Changing a minibinder against a ferredoxin-type protein

The target was a protein containing a 2Fe-2S ferredoxin-type domain, from an unclassified member of the Bdellovibrionales. The binder was a helical minibinder of 94 residues.

Target sequence: MPDKLHKIKILPLNKEIWIDEITDVREALLKEGIKLKSICGGYSQCGMCKVKIIEGKEFISEIKFLEKGLLGNVFHITKERLSCQLYIKGDITIEIPNN

Starting binder: QSEAYWFRRAAEALRSDSPAERRRILEELAEETRGNPGLAEAARILAGASPAEQTRILRENVAHVGEEDVREAPPGERRDFRDGLDELRRVANN

Co-folded model of the target and the binder:
Amino acid sequence: MPDKLHKIKILPLNKEIWIDEITDVREALLKEGIKLKSICGGYSQCGMCKVKIIEGKEFISEIKFLEKGLLGNVFHITKERLSCQLYIKGDITIEIPNN
Amino acid sequence: QSEAYWFRRAAEALRSDSPAERRRILEELAEETRGNPGLAEAARILAGASPAEQTRILRENVAHVGEEDVREAPPGERRDFRDGLDELRRVANN
């Protein structure tokens, strides 16, 4: 039974979805039929699931060593996270990058 | 170009008192690292930011780079990575 639901506002779509704290953001996007094909032209395993954190960075899960290695040591500048590694504890706003 | 190089060039930009020179260095860095989209994007973001924001953003970023990241640098590049990181920290925190 989910204890809390949090809102994700998705730009540029201006769509809002609701997610619990144990579902990663990629899974939540896929459940809502949001395609990630336009996100990345790269070939890394998680490059297709990159999102930018626009608001709510205090509510996102801590970036772990492997994810940091895939994004590079500049991820705090680009504000990118791999949505498959991203969990939230409060409302956030993300942007799906357009290639 | 490596992350070590990126850090050194970012430090060089922050050492400049000229906003125009900072922008020039950061724009060059974006071009120099175009083969690594993350590095290039980070440099472009900084080039478009104010000098105060450049410093603040870089300070926050280096606070999240630690010894485990140094250990994961390619063999033979750990010293350069640590030196570049330390230089950027010094400049960004001053």

The site centred on a target loop carrying Asn73 and Val74, flanked by the helical residues Phe65 and Lys68 on one side and His76, Ile77 and Thr78 on the other. All structures and effects on binding were computed, not measured, and reflect how a prediction model judged the interface. Each trial altered the best design so far, called the reference, and was compared with it.

1. Val65→Glu with Glu72→Trp was predicted to make the binder far less potent than the reference. Binder Val65, in a loop, had rested against target Asn73, and Glu72, in helix 5, against target Phe65. The variant could not be placed reliably, so its contacts were unknown. Either the new charge or the bulky indole may have been responsible, and neither change was kept.

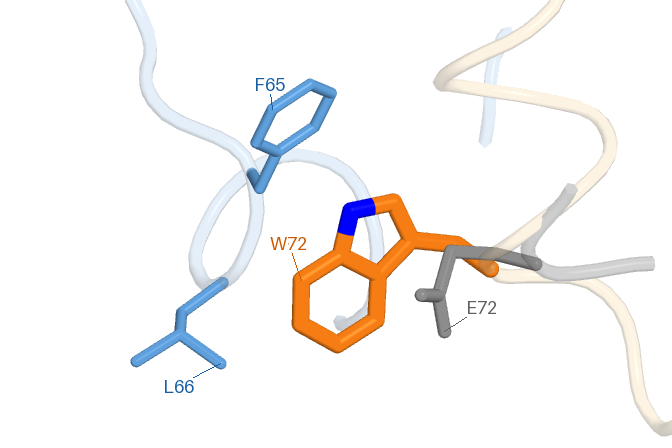
Glu72→Trp near target Phe65 and Leu66, with the old side chain in gray, the new one in orange and target residues in blue. Throughout, dashed lines are the polar contacts of just the one model drawn; the text goes by what most predictions agree on, which may be fewer bonds.

2. With Ala42→Trp and His64→Asn, predicted binding moved sharply downward. Binder Ala42, in helix 3, had fitted against target Val74 and Ile77. Binder His64, in helix 4, had packed and hydrogen-bonded with target His76, while its backbone bonded to target Lys68. No dependable complex emerged. Tryptophan may have overfilled a space suited to a methyl group, or asparagine may have been a poor substitute for the ring. The reference stood.

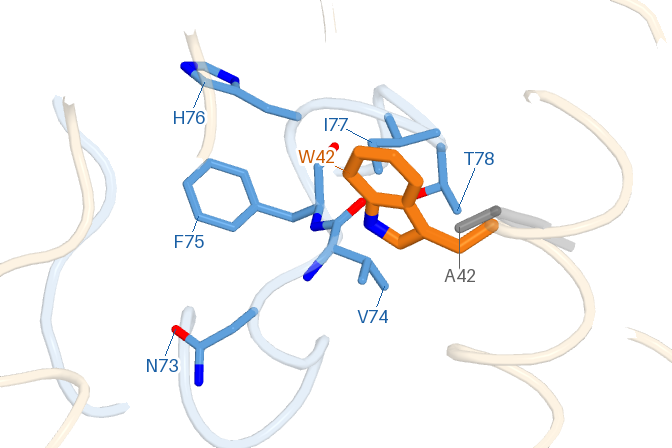
Ala42→Trp, with the variant laid onto the earlier design's pose, beside target Asn73, Val74, Ile77 and their neighbours.

3. When introduced into this binder, Leu46→Tyr severely impaired modelled binding. The leucine, in helix 3, had made a hydrophobic contact with target Ile77, and the variant had no clear docking position. A longer, rigid side chain with a polar tip perhaps fitted badly against the target or within the binder itself. Leucine was retained.

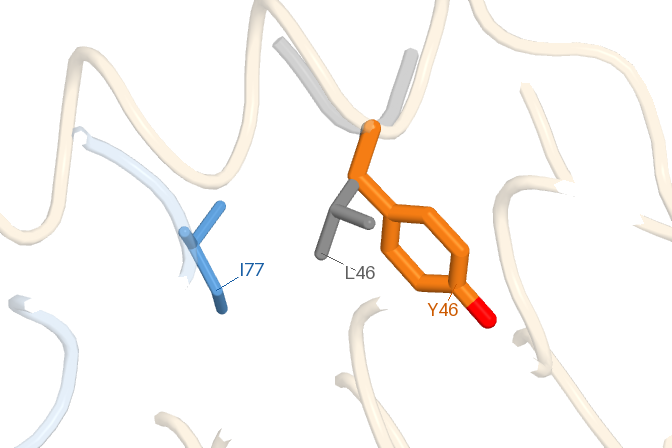
Leu46→Tyr beside target Ile77, with the variant superimposed on the earlier design's pose.

4. By the model's reckoning, the Glu60→Gln variant bound about as well as the reference. The glutamate, in helix 4, had formed a salt bridge with target Lys57 and leaned on target His76. Glutamine gave up the salt bridge, kept the packing and hydrogen-bonded to that histidine. The trade seemed roughly even, suggesting that the charge was dispensable, and the change was not adopted.

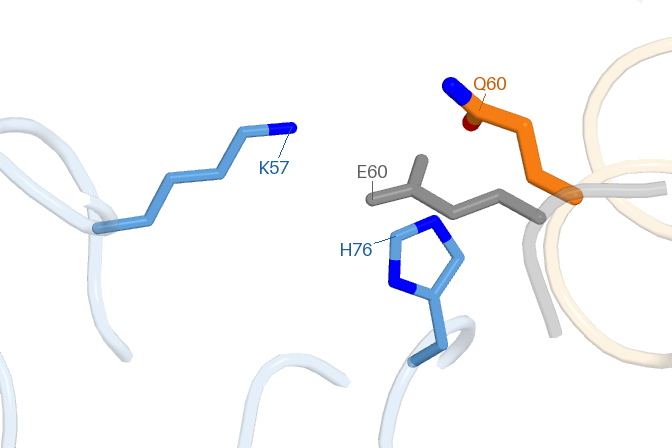
Glu60→Gln with target Lys57 and His76.

5. Phe7→Met was predicted to render the binder more potent than the reference. The phenylalanine, in helix 1, had only grazed target Asn73, and methionine made no lasting target contact. Elsewhere, binder Leu46 and Glu60 lost their packing against target Ile77 and His76, respectively, and binder Asn61 lost a hydrogen bond to the backbone of target Asn73. These contacts did not explain the gain. The Met7 design became the reference.

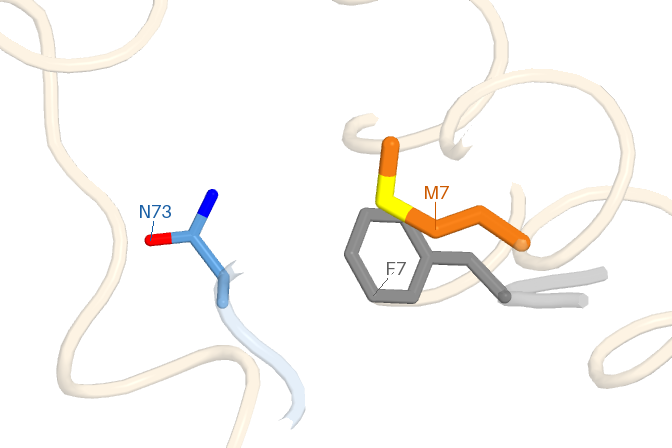
Phe7→Met near target Asn73.

6. For Glu3→Gln, the direction of predicted binding was upward. The glutamate, in helix 1, had lain against target Gly72 and Asn73, hydrogen-bonding to the latter's side chain and backbone. Glutamine kept the Gly72 contact and the side-chain bond, but bonded to the backbone of target Gly69 instead. An amide can donate hydrogen bonds as well as accept them, which may have suited the exposed target backbone. Among other adjustments, binder Leu39 moved from target Val74 to Gly72, and binder Leu46 regained target Ile77. Gln3 was carried forward with Met7.

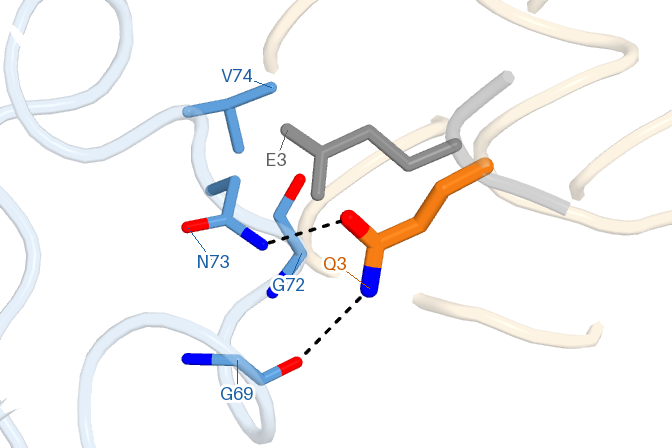
Glu3→Gln with target Gly69, Gly72, Asn73 and Val74.

7. Introduced together, Ile45→Leu and Glu68→Leu greatly weakened computed binding. Binder Ile45, in helix 3, had sat against target Ile77 and Thr78, and binder Glu68, in helix 5, against target Phe65. The model could not settle on an arrangement for the variant. Altered branching at position 45 or loss of charge at 68 could have been the cause, and both changes were dropped.

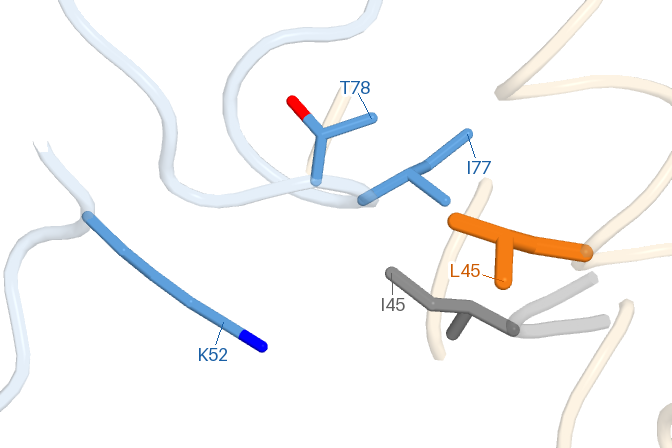
Ile45→Leu with target Lys52, Ile77 and Thr78.

8. The model rated the His64→Leu variant a far weaker binder than the reference. The histidine had packed against target His76 and bonded through its own backbone to target Lys68. With leucine, the binding geometry became uncertain. Since leucine offers the same backbone groups, the loss probably arose from removing the flat, polar imidazole. His64 stayed.

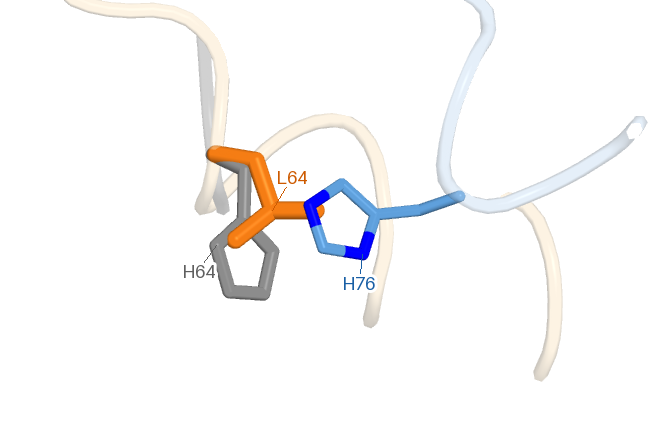
His64→Leu beside target His76, with the variant laid onto the earlier design's pose.

9. Val65→Tyr was expected to leave the binder less potent than the reference. The loop valine had only brushed target Lys68 and Asn73, whereas tyrosine packed against Asn73 and hydrogen-bonded to its backbone. However, binder Gln3 exchanged its bonds to target Gly69 and the Asn73 side chain for other Asn73 contacts, and binder Glu41 lost a salt bridge with target Lys52. Those disturbances may have outweighed the local gain. The reference was unchanged.

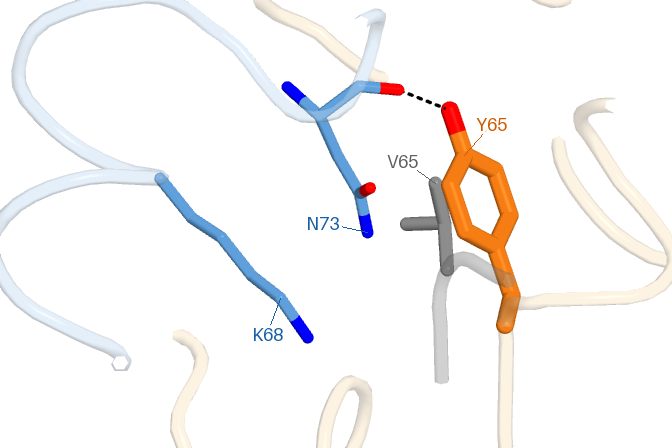
Val65→Tyr with target Lys68 and Asn73.

10. Leu26→Phe with His64→Leu sent predicted binding steeply downward. Binder Leu26, in helix 2, had no regular contact with the target, while binder His64 had engaged target Lys68 and His76. The variant yielded no trustworthy placement. His64→Leu had been similarly damaging alone, so the trial showed only that Phe26 did not rescue it. Neither change was kept.

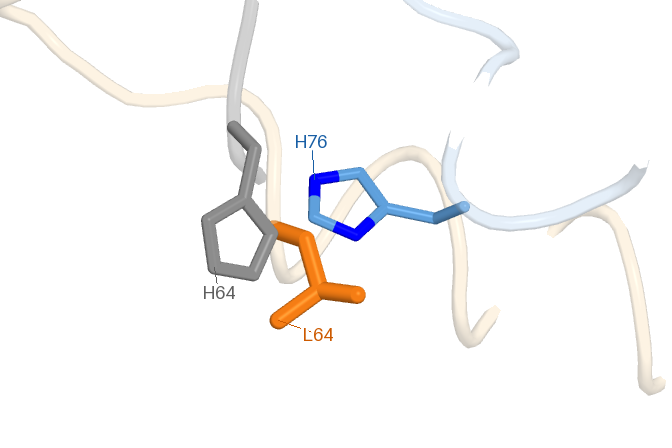
His64→Leu next to target His76.

11. When introduced together, Leu39→Gln and Val65→Tyr improved modelled binding. The binder shifted on the target. Its Leu39, in helix 3, had packed against target Gly72, whereas glutamine only skimmed Gly69 and Gly72. The tyrosine now lay against target Lys68, Asn73 and Phe75 and hydrogen-bonded to Asn73. Binder Gln3 left target Gly69 and Gly72 for Phe65, binder Trp6 met target Asn73, and binder Asn36 bonded to the backbone of target Gly69. Because Tyr65 alone had been unfavorable, Gln39 may have permitted a position in which the ring fitted, although it was never tried by itself. Both changes entered the reference.

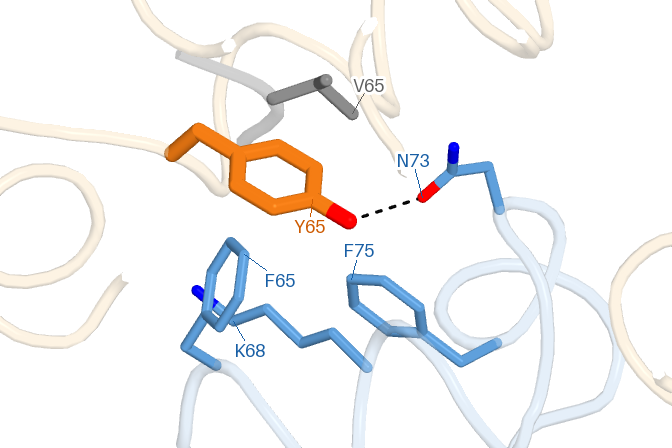
Val65→Tyr with target Phe65, Lys68, Asn73 and Phe75.

12. By the model's estimate, the Phe81→Tyr variant was a much weaker binder than the reference. Binder Phe81, in helix 6, had packed against target Phe65. Tyrosine lost that contact and scarcely reached target Asn73. The binder shifted, undoing the contacts recently gained by its Gln3, Trp6 and Asn36. The added hydroxyl was perhaps hard to accommodate in a nonpolar contact, and the change was discarded.

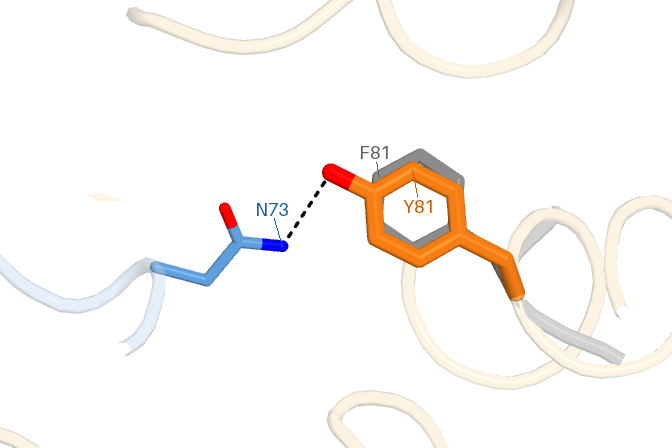
Phe81→Tyr near target Asn73, with the old binder laid onto the new pose.

13. Phe81→Leu was predicted to make the binder far less potent than the reference. Leucine still touched target Phe65, but binder Ile45 lost its packing with target Val74, binder Asn61 a hydrogen bond to target Asn73, and binder Glu72 its packing with target Lys64. Together with the tyrosine result, this suggested that the position needed the shape of an unsubstituted aromatic ring, beyond simple hydrophobicity. Phe81 remained.

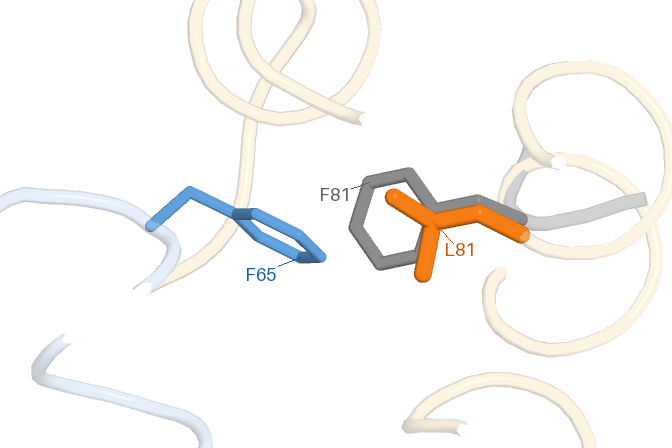
Phe81→Leu beside target Phe65.

14. With Asp83→Arg, predicted binding moved in no clear direction. Neither residue at this position in helix 6 made a persistent target contact, which probably explained why even a charge reversal mattered so little. The reference kept its aspartate.

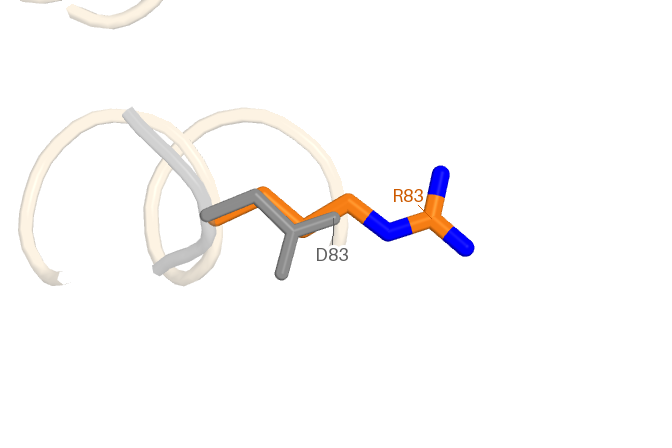
Asp83→Arg, with no target residue close enough to be drawn.

15. Placed in this binder, Arg23→Val had essentially no effect on computed binding. The position, in helix 2, held no steady contact with the target before or after, so the long, charged side chain apparently contributed little to the interface. The change was not carried forward.

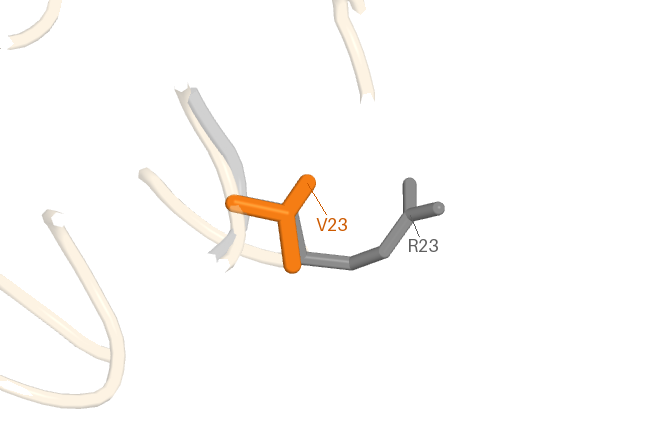
Arg23→Val, with no target residue near enough to appear.

16. The model judged the variant with Glu60→His and Asn61→Leu a far weaker binder than the reference. In helix 4, binder Glu60 had only light contact with target His76 and Ile77, but binder Asn61 had packed and hydrogen-bonded with both target Asn73 and His76. No convincing complex was found for the variant. Leucine cannot reproduce an amide's hydrogen bonds, making it the likelier cause, though the changes were not separated. Both were set aside.

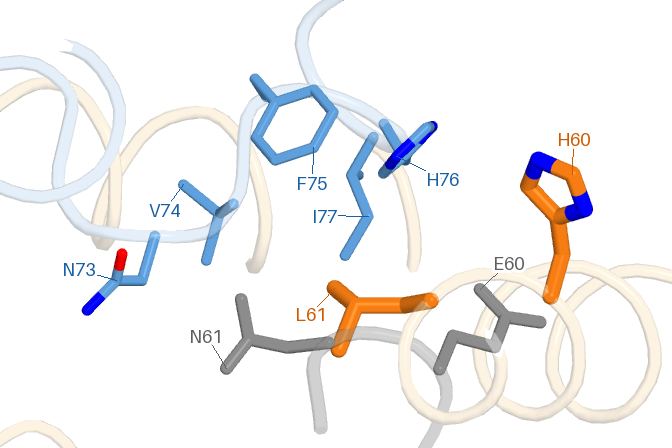
Asn61→Leu and Glu60→His with target Asn73, Val74, Phe75, His76 and Ile77.

17. Asn36→Ser was predicted to leave the binder about as potent as the reference. The loop asparagine had hydrogen-bonded to the backbone of target Gly69, which the shorter serine hardly reached. That bond therefore seemed to count for little, and the reference stood.

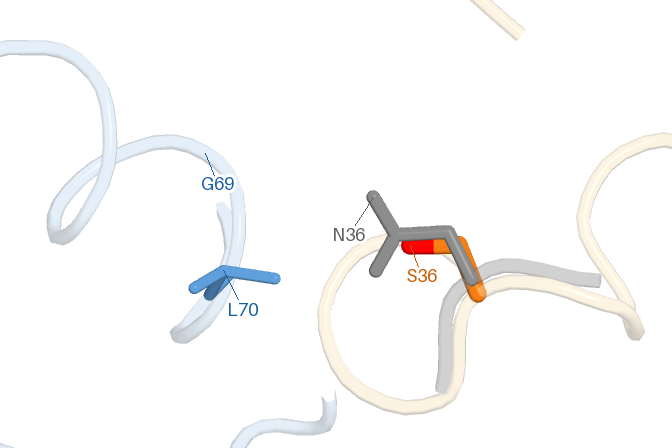
Asn36→Ser near target Gly69 and Leu70.

The best design overall came from trial 11 and carried Glu3→Gln, Phe7→Met, Leu39→Gln and Val65→Tyr. It was predicted to bind far better than the starting design, and its interface was modelled with confidence.

Final binder: QSQAYWMRRAAEALRSDSPAERRRILEELAEETRGNPGQAEAARILAGASPAEQTRILRENVAHYGEEDVREAPPGERRDFRDGLDELRRVANN

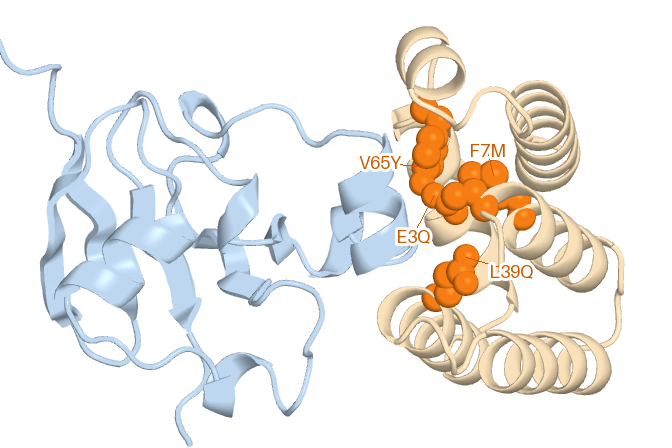
The whole final complex, with the target in pale blue, the binder in pale orange and the side chains that differ from the start as orange spheres.

The predictions favored a binder that surrounded target Asn73 with amides and aromatic rings: Gln3, Asn61 and Tyr65 supplied hydrogen bonds, and Trp6 added packing. Binder Tyr65 helped only in the company of Gln39, and Met7 was preferred to phenylalanine for reasons the contacts did not reveal. Single changes gave clear support to binder His64, against target Phe75 and His76, and to binder Phe81, against target Phe65. In the final model, the nonpolar binder residues Ala42 and Ile45 covered target Val74, while binder Glu41, Glu68, Asp69 and Glu72 paired with target lysines, although none of these was tested alone.

The predictions argued against leucine at binder position 64, leucine or tyrosine at 81, and tyrosine at 46. Paired changes cast less certain doubt on a bulky residue at 42, leucine at 45 or 61, glutamate at 65, and hydrophobic replacements for the acids at 68 and 72. The single changes at binder positions 23, 36, 60 and 83 made little difference. Overall, the models favored keeping the ring contacts on both flanks of the target loop and offering neutral hydrogen-bonding side chains to the loop itself.